Researcher: What stands out on this target is a tryptophan on an exposed loop, with an arginine nearby and a patch of greasy helix further off. The target is a DUF192 domain-containing protein from Gammaproteobacteria, and the binder is a minibinder of 68 residues.

Target sequence: MIIYRNLTGLLLLLITSSAVLAMDQAQVTVGSATFRVEVAQTPHERAQGLMFRRELPPDQGMLFIQSPSRAVFWMKNTYIPLDLLYFDADGRLAQIVAEVPPCTVPDCPSYSSHTTTIRYVLELNAGAAAQHHIEIGDRLRLEP

Starting binder sequence: EDEEEDLEEVIRLFEASPELAELAENAKDFSEDEIFSKLKSIFKRLGIENAILFNLVFIVIQEIRDAQ

A model of the two together, with the target as the first chain:
Amino acid sequence: MIIYRNLTGLLLLLITSSAVLAMDQAQVTVGSATFRVEVAQTPHERAQGLMFRRELPPDQGMLFIQSPSRAVFWMKNTYIPLDLLYFDADGRLAQIVAEVPPCTVPDCPSYSSHTTTIRYVLELNAGAAAQHHIEIGDRLRLEP
Amino acid sequence: EDEEEDLEEVIRLFEASPELAELAENAKDFSEDEIFSKLKSIFKRLGIENAILFNLVFIVIQEIRDAQ
Repeated sequence: MIIYRNLTGLLLLLITSSAVLAMDQAQVTVGSATFRVEVAQTPHERAQGLMFRRELPPDQGMLFIQSPSRAVFWMKNTYIPLDLLYFDADGRLAQIVAEVPPCTVPDCPSYSSHTTTIRYVLELNAGAAAQHHIEIGDRLRLEP
Repeated sequence: EDEEEDLEEVIRLFEASPELAELAENAKDFSEDEIFSKLKSIFKRLGIENAILFNLVFIVIQEIRDAQ
């Protein structure tokens, strides 16, 4: 009981003091490719992700912004097959998880980054990275 | 709004579940993959199937870990 009294206070502080960019939409450029994205930055936005979405237009995606850490991205309730692009804190593309299948069964896989310094995750339609010749080392540029 | 209700549910879960509170307190001892796996086991035992709530709790535990 005493232990999580401090945990509860810490939890409230972290949630209420999280930095939030005042943008729901943005434009991202990866190498020479440009996408319109919804930005998921708050814990609630990141928890929702693209769950239950039935379509994602070819030039659109979702950008997740997190404190640098290992990315663990779960495909539960995701109807859209995706490419997962993991960018490090410097905005360099460190990993592509290409052609990730949708998953609507009870037990769905997650897809983890190889490194622990991922700050940005870009979700695109499956095949978009190949189509646009996006490669490891490409830089992410974010314009509100 | 939904975000405020979800945060209140996260708080209630931490207050009601010693296992969850202990996982969060000891989160620095585990990788992100280990935290994810342990959290899946806890939610299964609690009978909670809300995937958005699961992701939210996972994110919160990682933020607690990073703040330590």

Researcher: How does the starting binder meet that tryptophan?

Modeller: The target's Trp74 takes Phe36 from binder helix 3, and Ala51 and Phe54 from helix 4. Nearby, binder Glu32 pairs with the target's Arg70, and Lys40 with its Asp107. Helix 4 also lies along the target's Pro43, Arg46 and Ala47, while helix 1 reaches His44 and the greasy helix around Leu7, Leu11 and Ile15. Every contact and verdict here is a prediction model's reading of the interface, not a laboratory result.

Researcher: Start with Ile59Gln on helix 4. What does the isoleucine do in the parent?

Modeller: Ile59 packs against the target's Pro43, Arg46 and Ala47. With glutamine there, computed binding goes down. Gln59 gains hydrogen bonds to Arg46 and to the backbone of Pro43, but keeps packing only on Arg46. Probably the new polar contacts don't repay the lost greasy ones. The parent stays.

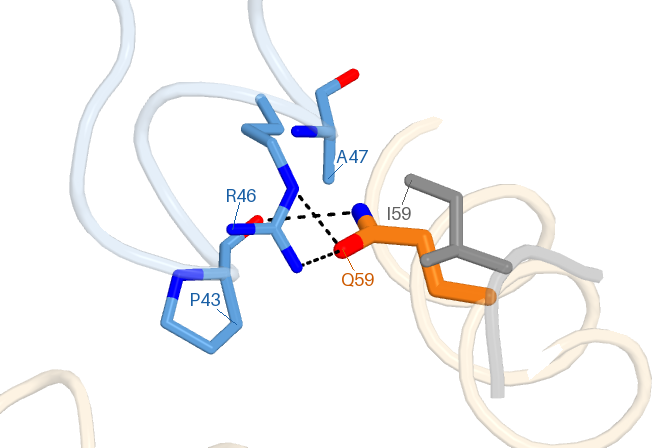
Ile59Gln, with the old side chain in gray, the new one in orange and the target's Pro43, Arg46 and Ala47 in blue. Throughout, dashed lines are the polar contacts of just the one model drawn; the description keeps to bonds found in a majority of the models.

Researcher: Next is a triple candidate: Phe14Ile on helix 1, Ala21Gln on helix 2 and Leu56Ser on helix 4.

Modeller: In the parent, Phe14 packs on the target's Leu7 and Leu11, Ala21 only grazes Leu7, and Leu56 sits on Pro43 and Ala47. The candidate is predicted to bind far more weakly, and the model finds no placement it can trust. Small, polar Ser56 is a poor match for a greasy contact, but the three replacements can't be separated. The parent is kept.

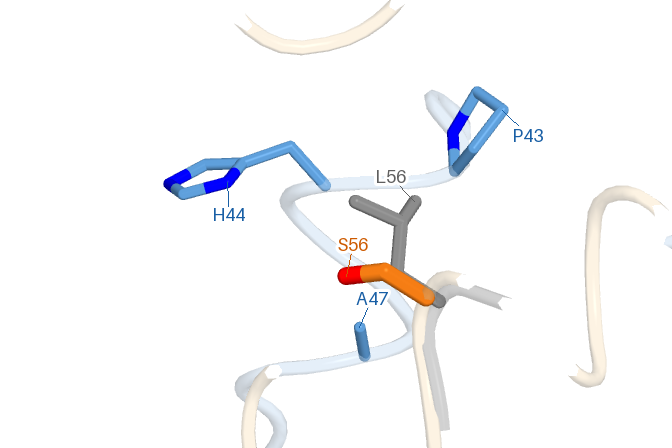
Leu56Ser, laid onto the earlier design's pose, beside the target's Pro43, His44 and Ala47.

Researcher: Phe54Asn comes alone, on helix 4 by the tryptophan.

Modeller: Phe54 packs on the target's Trp74. Replacing it is computed to be strongly unfavorable, and the predicted pose is no longer reliable. The likely reason is that asparagine is too small and polar to stand in for an aromatic ring against Trp74. The parent is unchanged.

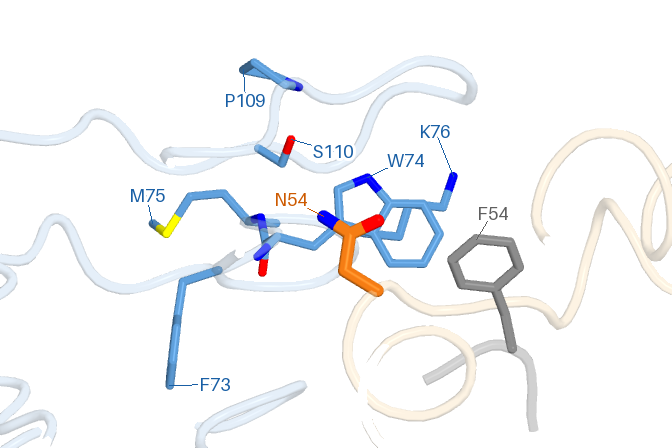
Phe54Asn, laid onto the earlier design's pose, near the target's Trp74, Lys76 and Ser110.

Researcher: What of Glu3Met, Asp6Lys and Ile59Leu together?

Modeller: Glu3 packs on the target's His44 and Asp6 hydrogen-bonds to it, both from helix 1; Ile59 covers Pro43, Arg46 and Ala47. Predicted binding is much weaker, again without a dependable pose. Asp6Lys reverses a charge beside His44, which may hurt, though nothing here isolates it. The parent remains.

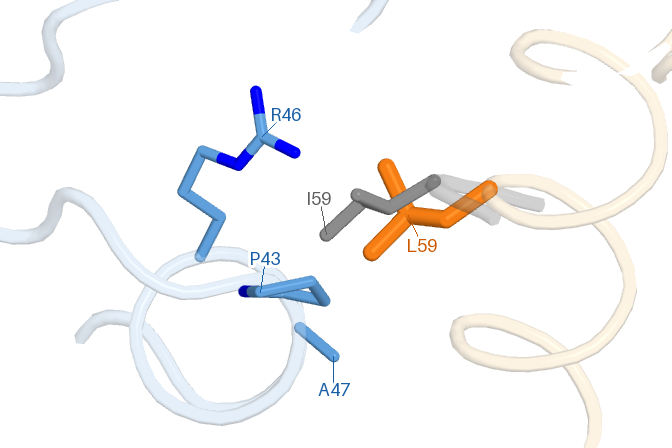
Ile59Leu beside the target's Pro43, Arg46 and Ala47.

Researcher: Another triple: Glu3Lys, Phe14Ser and Leu56Phe.

Modeller: The old residues touch His44, the Leu7 and Leu11 pair, and Pro43 with Ala47, in that order. Computed binding goes down, and the binder shifts on the target. Lys3 and Ser14 hold no steady contact, while Phe56 packs on Pro43 and His44. Serine can't offer the greasy surface of Phe14, a plausible part of the loss, but only a part. The parent stays in place.

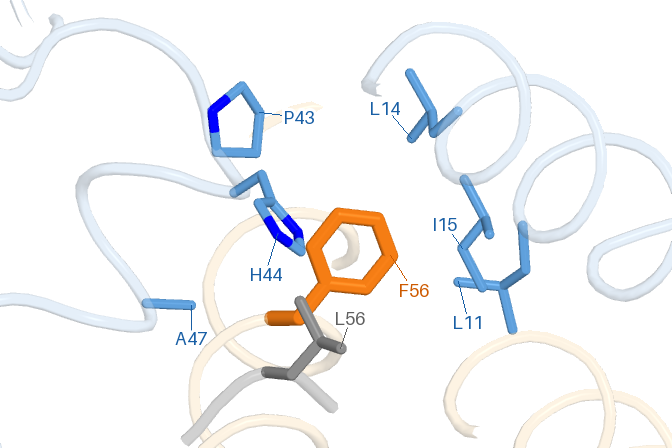
Leu56Phe, with the target's Pro43, His44 and Ala47 and its helix residues Leu11, Leu14 and Ile15.

Researcher: And Asp2Glu, Lys40Gly and Ile59Thr?

Modeller: Asp2, in the loop before helix 1, only brushes the target's His44. Lys40 on helix 3 forms a salt bridge with Asp107, and Ile59 has its usual three partners. The candidate is predicted to bind far more weakly, with no pose to rely on. Glycine has no charge to offer Asp107, a likely contributor, but the blame can't be divided. The parent is not replaced.

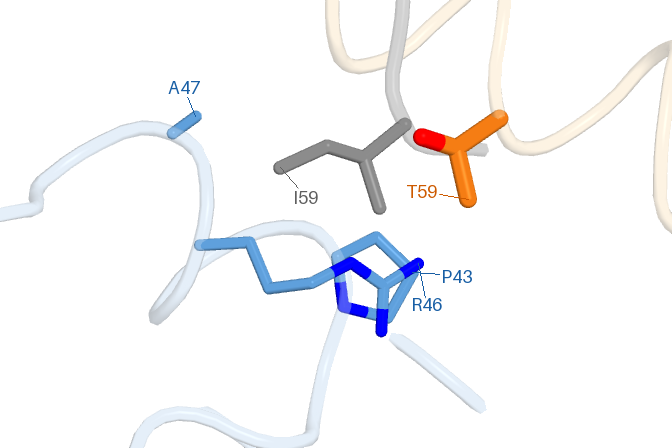
Ile59Thr beside the target's Pro43, Arg46 and Ala47.

Researcher: Phe36Val is a single replacement on helix 3. Does the aromatic ring matter?

Modeller: Phe36 packs on the target's Val72, Trp74 and Ser110. With valine, predicted binding is far weaker. Val36 still packs on Val72 but loses the other two, probably because it is too short. Asp6 and Leu56 newly pack on His44, evidently without making up for it. The parent holds.

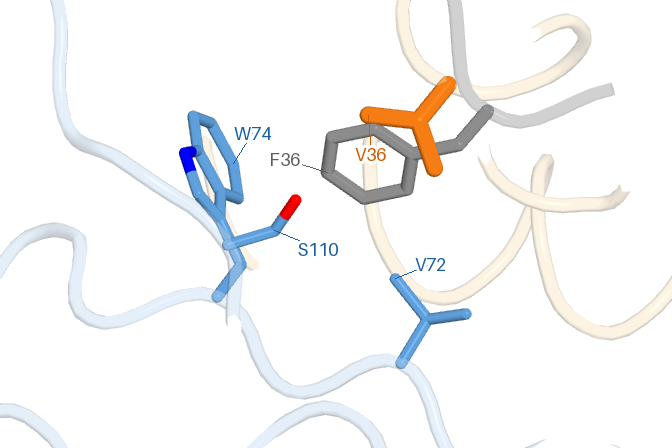
Phe36Val with the target's Val72, Trp74 and Ser110.

Researcher: Now Ala21Lys, Leu56Val and Phe58Val in one candidate.

Modeller: Ala21 barely meets the target's Leu7, Leu56 packs on Pro43 and Ala47, and Phe58, also on helix 4, packs on Val72. The set is computed to be unfavorable. Lys21 still only grazes Leu7, Val56 keeps a faint touch on its old partners, and Val58 has no steady contact; Ile52 gains packing on Gln48. Lost greasy bulk on helix 4 is a fair suspicion, shared between two positions. The parent carries on.

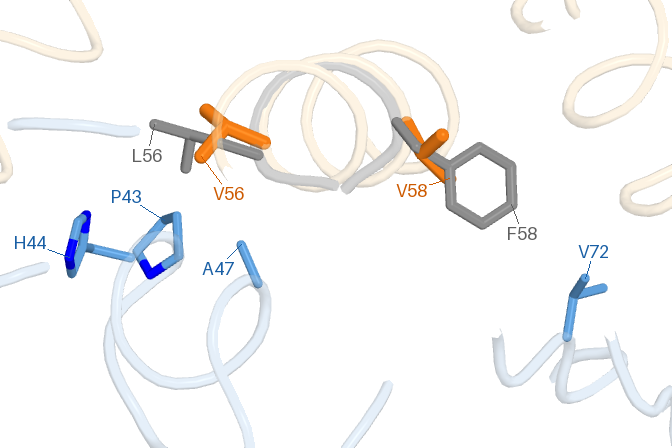
Leu56Val and Phe58Val with the target's Pro43, His44, Ala47 and Val72.

Researcher: Ile52Phe swaps one greasy residue for a larger one on helix 4.

Modeller: Ile52 packs only on the target's Ala47. With phenylalanine, the binder is predicted to bind more tightly. Phe52 packs on His44, Ala47, Gln48 and Met51, and Asp6 adds packing on His44, though Ala51 loses Met51. The larger side chain likely covers more of the surface. This candidate becomes the parent, so Phe52 is carried forward.

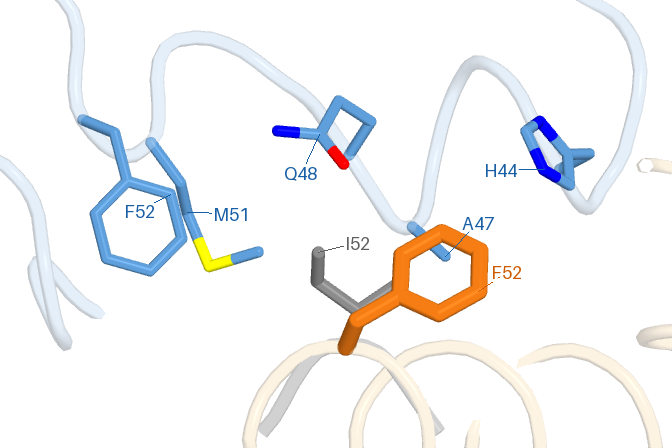
Ile52Phe with the target's His44, Ala47, Gln48 and Met51.

Researcher: On that new parent, consider Glu25Val, Lys40Ala and Ala67Ile.

Modeller: Glu25 on helix 2 packs on the target's Ile3. Lys40 packs on Trp74, pairs with Asp107 and hydrogen-bonds to the backbone of Cys108. Ala67, near the end of helix 4, just grazes Leu10. Predicted binding is far weaker, and the pose can't be trusted. Alanine removes the charge that met Asp107, which may matter most, but this is untested alone. The Phe52 parent stays.

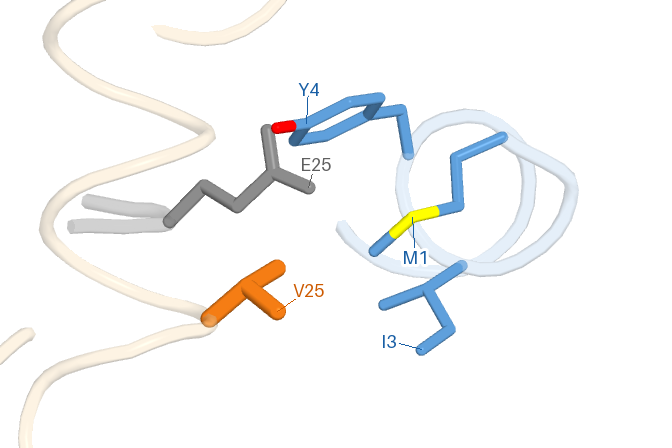
Glu25Val near the target's Met1, Ile3 and Tyr4.

Researcher: Phe58Leu takes one ring off helix 4.

Modeller: Phe58 packs on the target's Val72. Computed binding is essentially unchanged. Leu58 has no steady contact, and Ala21 stops packing on Tyr4, so the contacts alone would suggest a loss that the prediction doesn't show. The replacement isn't carried forward.

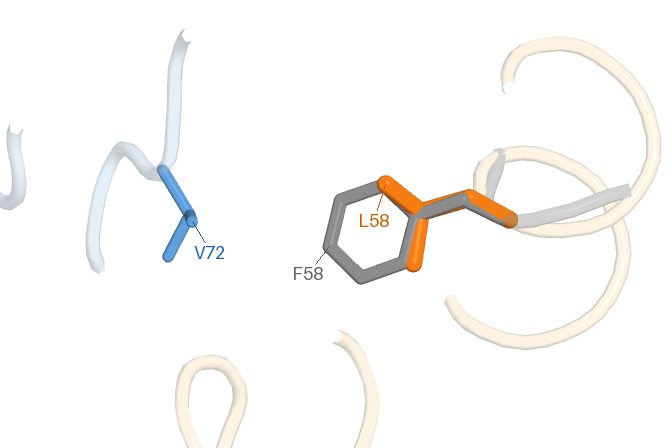
Phe58Leu beside the target's Val72.

Researcher: Glu63Val, further along the same helix?

Modeller: Glu63 forms a salt bridge with the target's Arg46. Without it, predicted binding is weaker. Val63 packs on Leu14 instead, which probably doesn't repay a lost charge pair. The parent keeps Glu63.

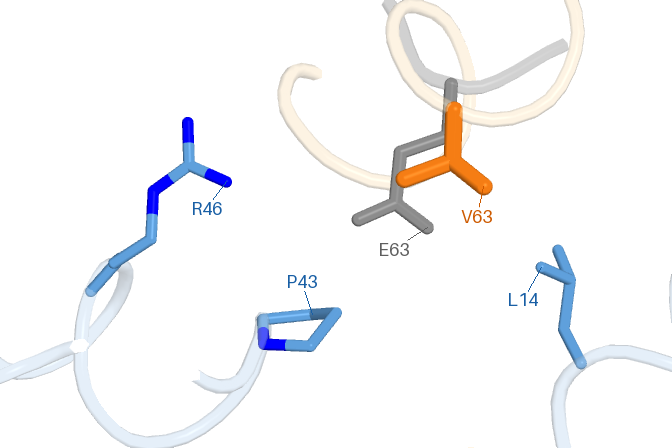
Glu63Val with the target's Leu14, Pro43 and Arg46.

Researcher: Then Glu3Gln, Ile11Trp and Ala21Glu together.

Modeller: Glu3 packs on the target's His44, Ile11 on Leu11 and Ile15, and Ala21 on Tyr4. The candidate is predicted to bind much more weakly. Gln3 still packs on His44, Trp11 moves to Leu7 and Thr8, and Glu21 packs on Ile3. Tryptophan may be too bulky for Ile11's place, but the trio hides which change matters. The parent is retained.

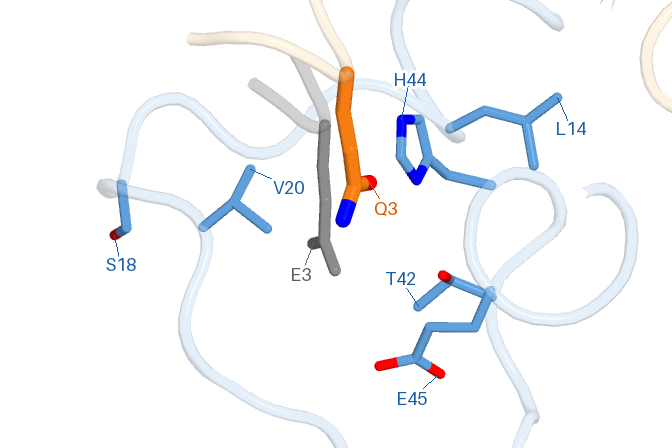
Glu3Gln with the target's Leu14, Thr42, His44 and neighboring residues.

Researcher: Back to position 58, with Phe58Gly.

Modeller: The old ring packs on Val72, as before. This time computed binding goes down sharply. The listed contacts match those of Phe58Leu: nothing steady at 58, and Ala21 off Tyr4. They can't explain the difference. Glycine, though, lacks a side chain and tends to loosen helices, a likely reason. The parent stands.

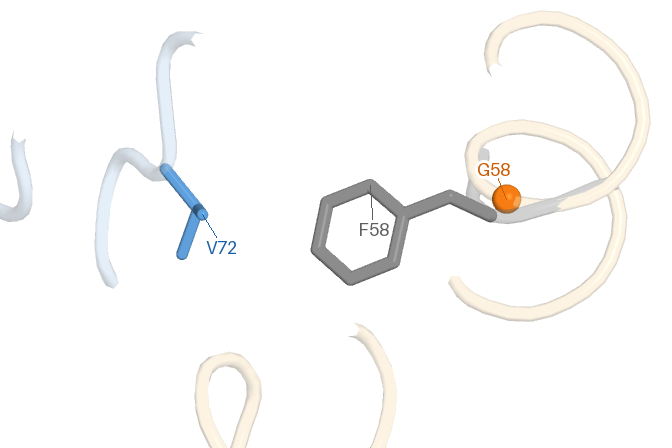
Phe58Gly beside the target's Val72.

Researcher: Asp66Pro, close to the end of helix 4?

Modeller: Asp66 hardly meets the target's Ser67. The replacement leaves predicted binding about level. Pro66 has no steady contact, and there was little to lose. The parent is not changed.

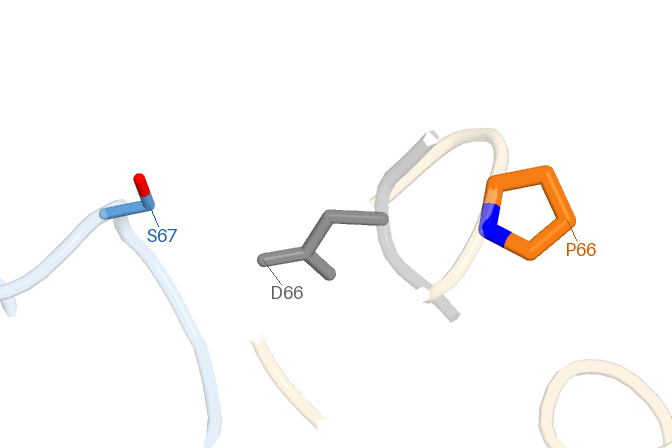
Asp66Pro near the target's Ser67.

Researcher: What about Leu7Phe, Glu15Phe and Phe36Ile?

Modeller: On helix 1, Leu7 packs on the target's Ile15 and Glu15 skims Tyr4; Phe36 covers Val72, Trp74 and Ser110. The trio is computed to be very unfavorable. Phe7 only skims Pro43, Phe15 finds nothing steady, and Ile36 keeps Val72 alone. Glu32 gains packing on Val72, but Asp33 loses its salt bridge with Arg70 and Lys40 its own with Asp107. Losing the ring at 36 probably contributes, as Phe36Val suggests. The parent survives.

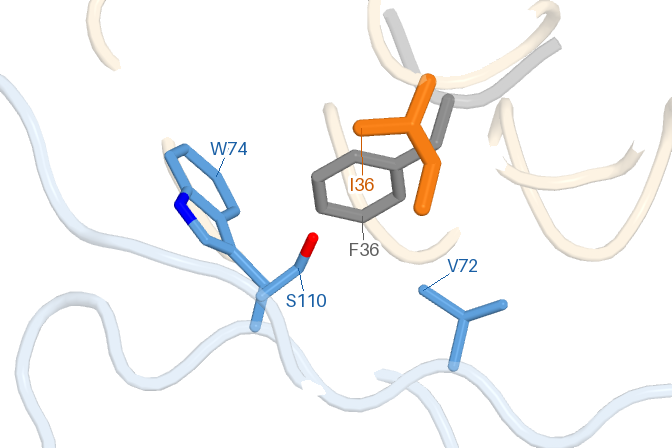
Phe36Ile with the target's Val72, Trp74 and Ser110.

Researcher: Consider Asp2Thr, Ser31Asp and Glu32Pro, the last two where helix 3 begins.

Modeller: Asp2 barely reaches the target's His44, and Ser31 has no steady contact. Glu32 packs on Arg70, pairs with its charge and hydrogen-bonds to its backbone. Together, the replacements are predicted to bind more tightly. Thr2 still barely reaches His44; Asp31 packs on Arg70 and forms a salt bridge with it, while Pro32 keeps only packing there. Ala21 loses Tyr4. Asp31 likely takes over the charge role of Glu32, though the gain belongs to the set. All three join the parent.

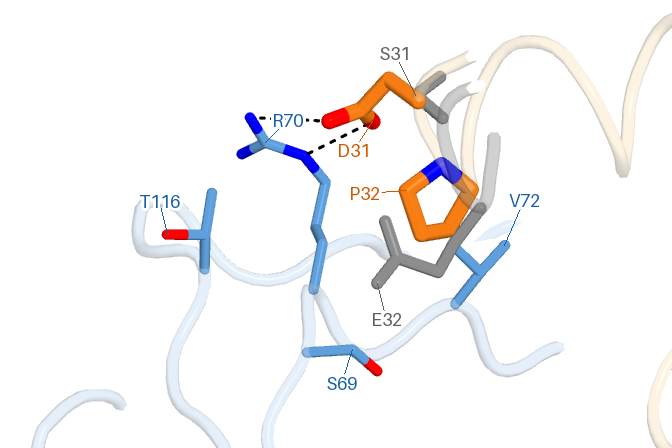
Glu32Pro and Ser31Asp with the target's Ser69, Arg70, Val72 and Thr116.

Researcher: So which design comes out on top?

Modeller: The current parent, carrying Asp2Thr, Ser31Asp, Glu32Pro and Ile52Phe. Its computed binding is far stronger than the starting design's.

Final binder sequence: ETEEEDLEEVIRLFEASPELAELAENAKDFDPDEIFSKLKSIFKRLGIENAFLFNLVFIVIQEIRDAQ

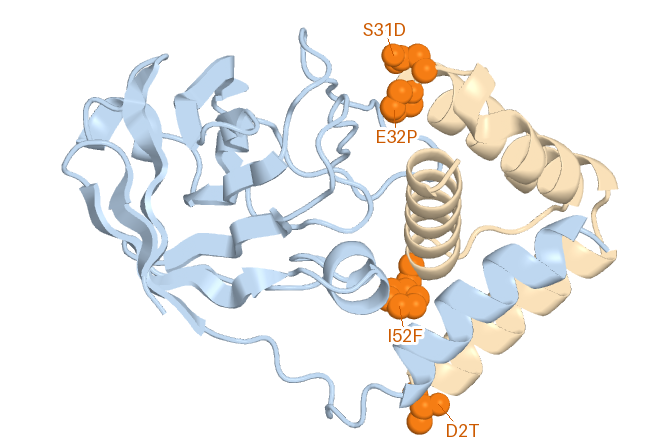
The whole final complex, target in pale blue and binder in pale orange, with side chains that differ from the start as orange spheres.

Researcher: What does this target want from a binder?

Modeller: The predictions favor aromatic rings around Trp74. Phe36 and Phe54 each look costly to replace, with valine and asparagine the single tests. Along Pro43, His44, Ala47 and Met51, they favor greasy side chains: a large one at 52, and isoleucine rather than glutamine at 59. Leu56 seems worth keeping, but serine, phenylalanine and valine were only tried there in company.

Researcher: And the charges?

Modeller: They favor acid facing the target's arginines: Glu63 for Arg46, and Asp31 with Asp33 for Arg70, though Asp31 arrived with two other changes. Lys40 suits Asp107; both candidates lacking it fare far worse, but never through that change alone. Position 58 accepts leucine but not glycine, and 66 seems tolerant. What to avoid is small or polar residues in the greasy contacts, and giving up a salt bridge with nothing to replace it. On helix 1, the evidence comes only from combined replacements, so advice there stays tentative: keep the greasy face toward the target's helix and the acids near His44. Whether the final design truly binds remains unknown.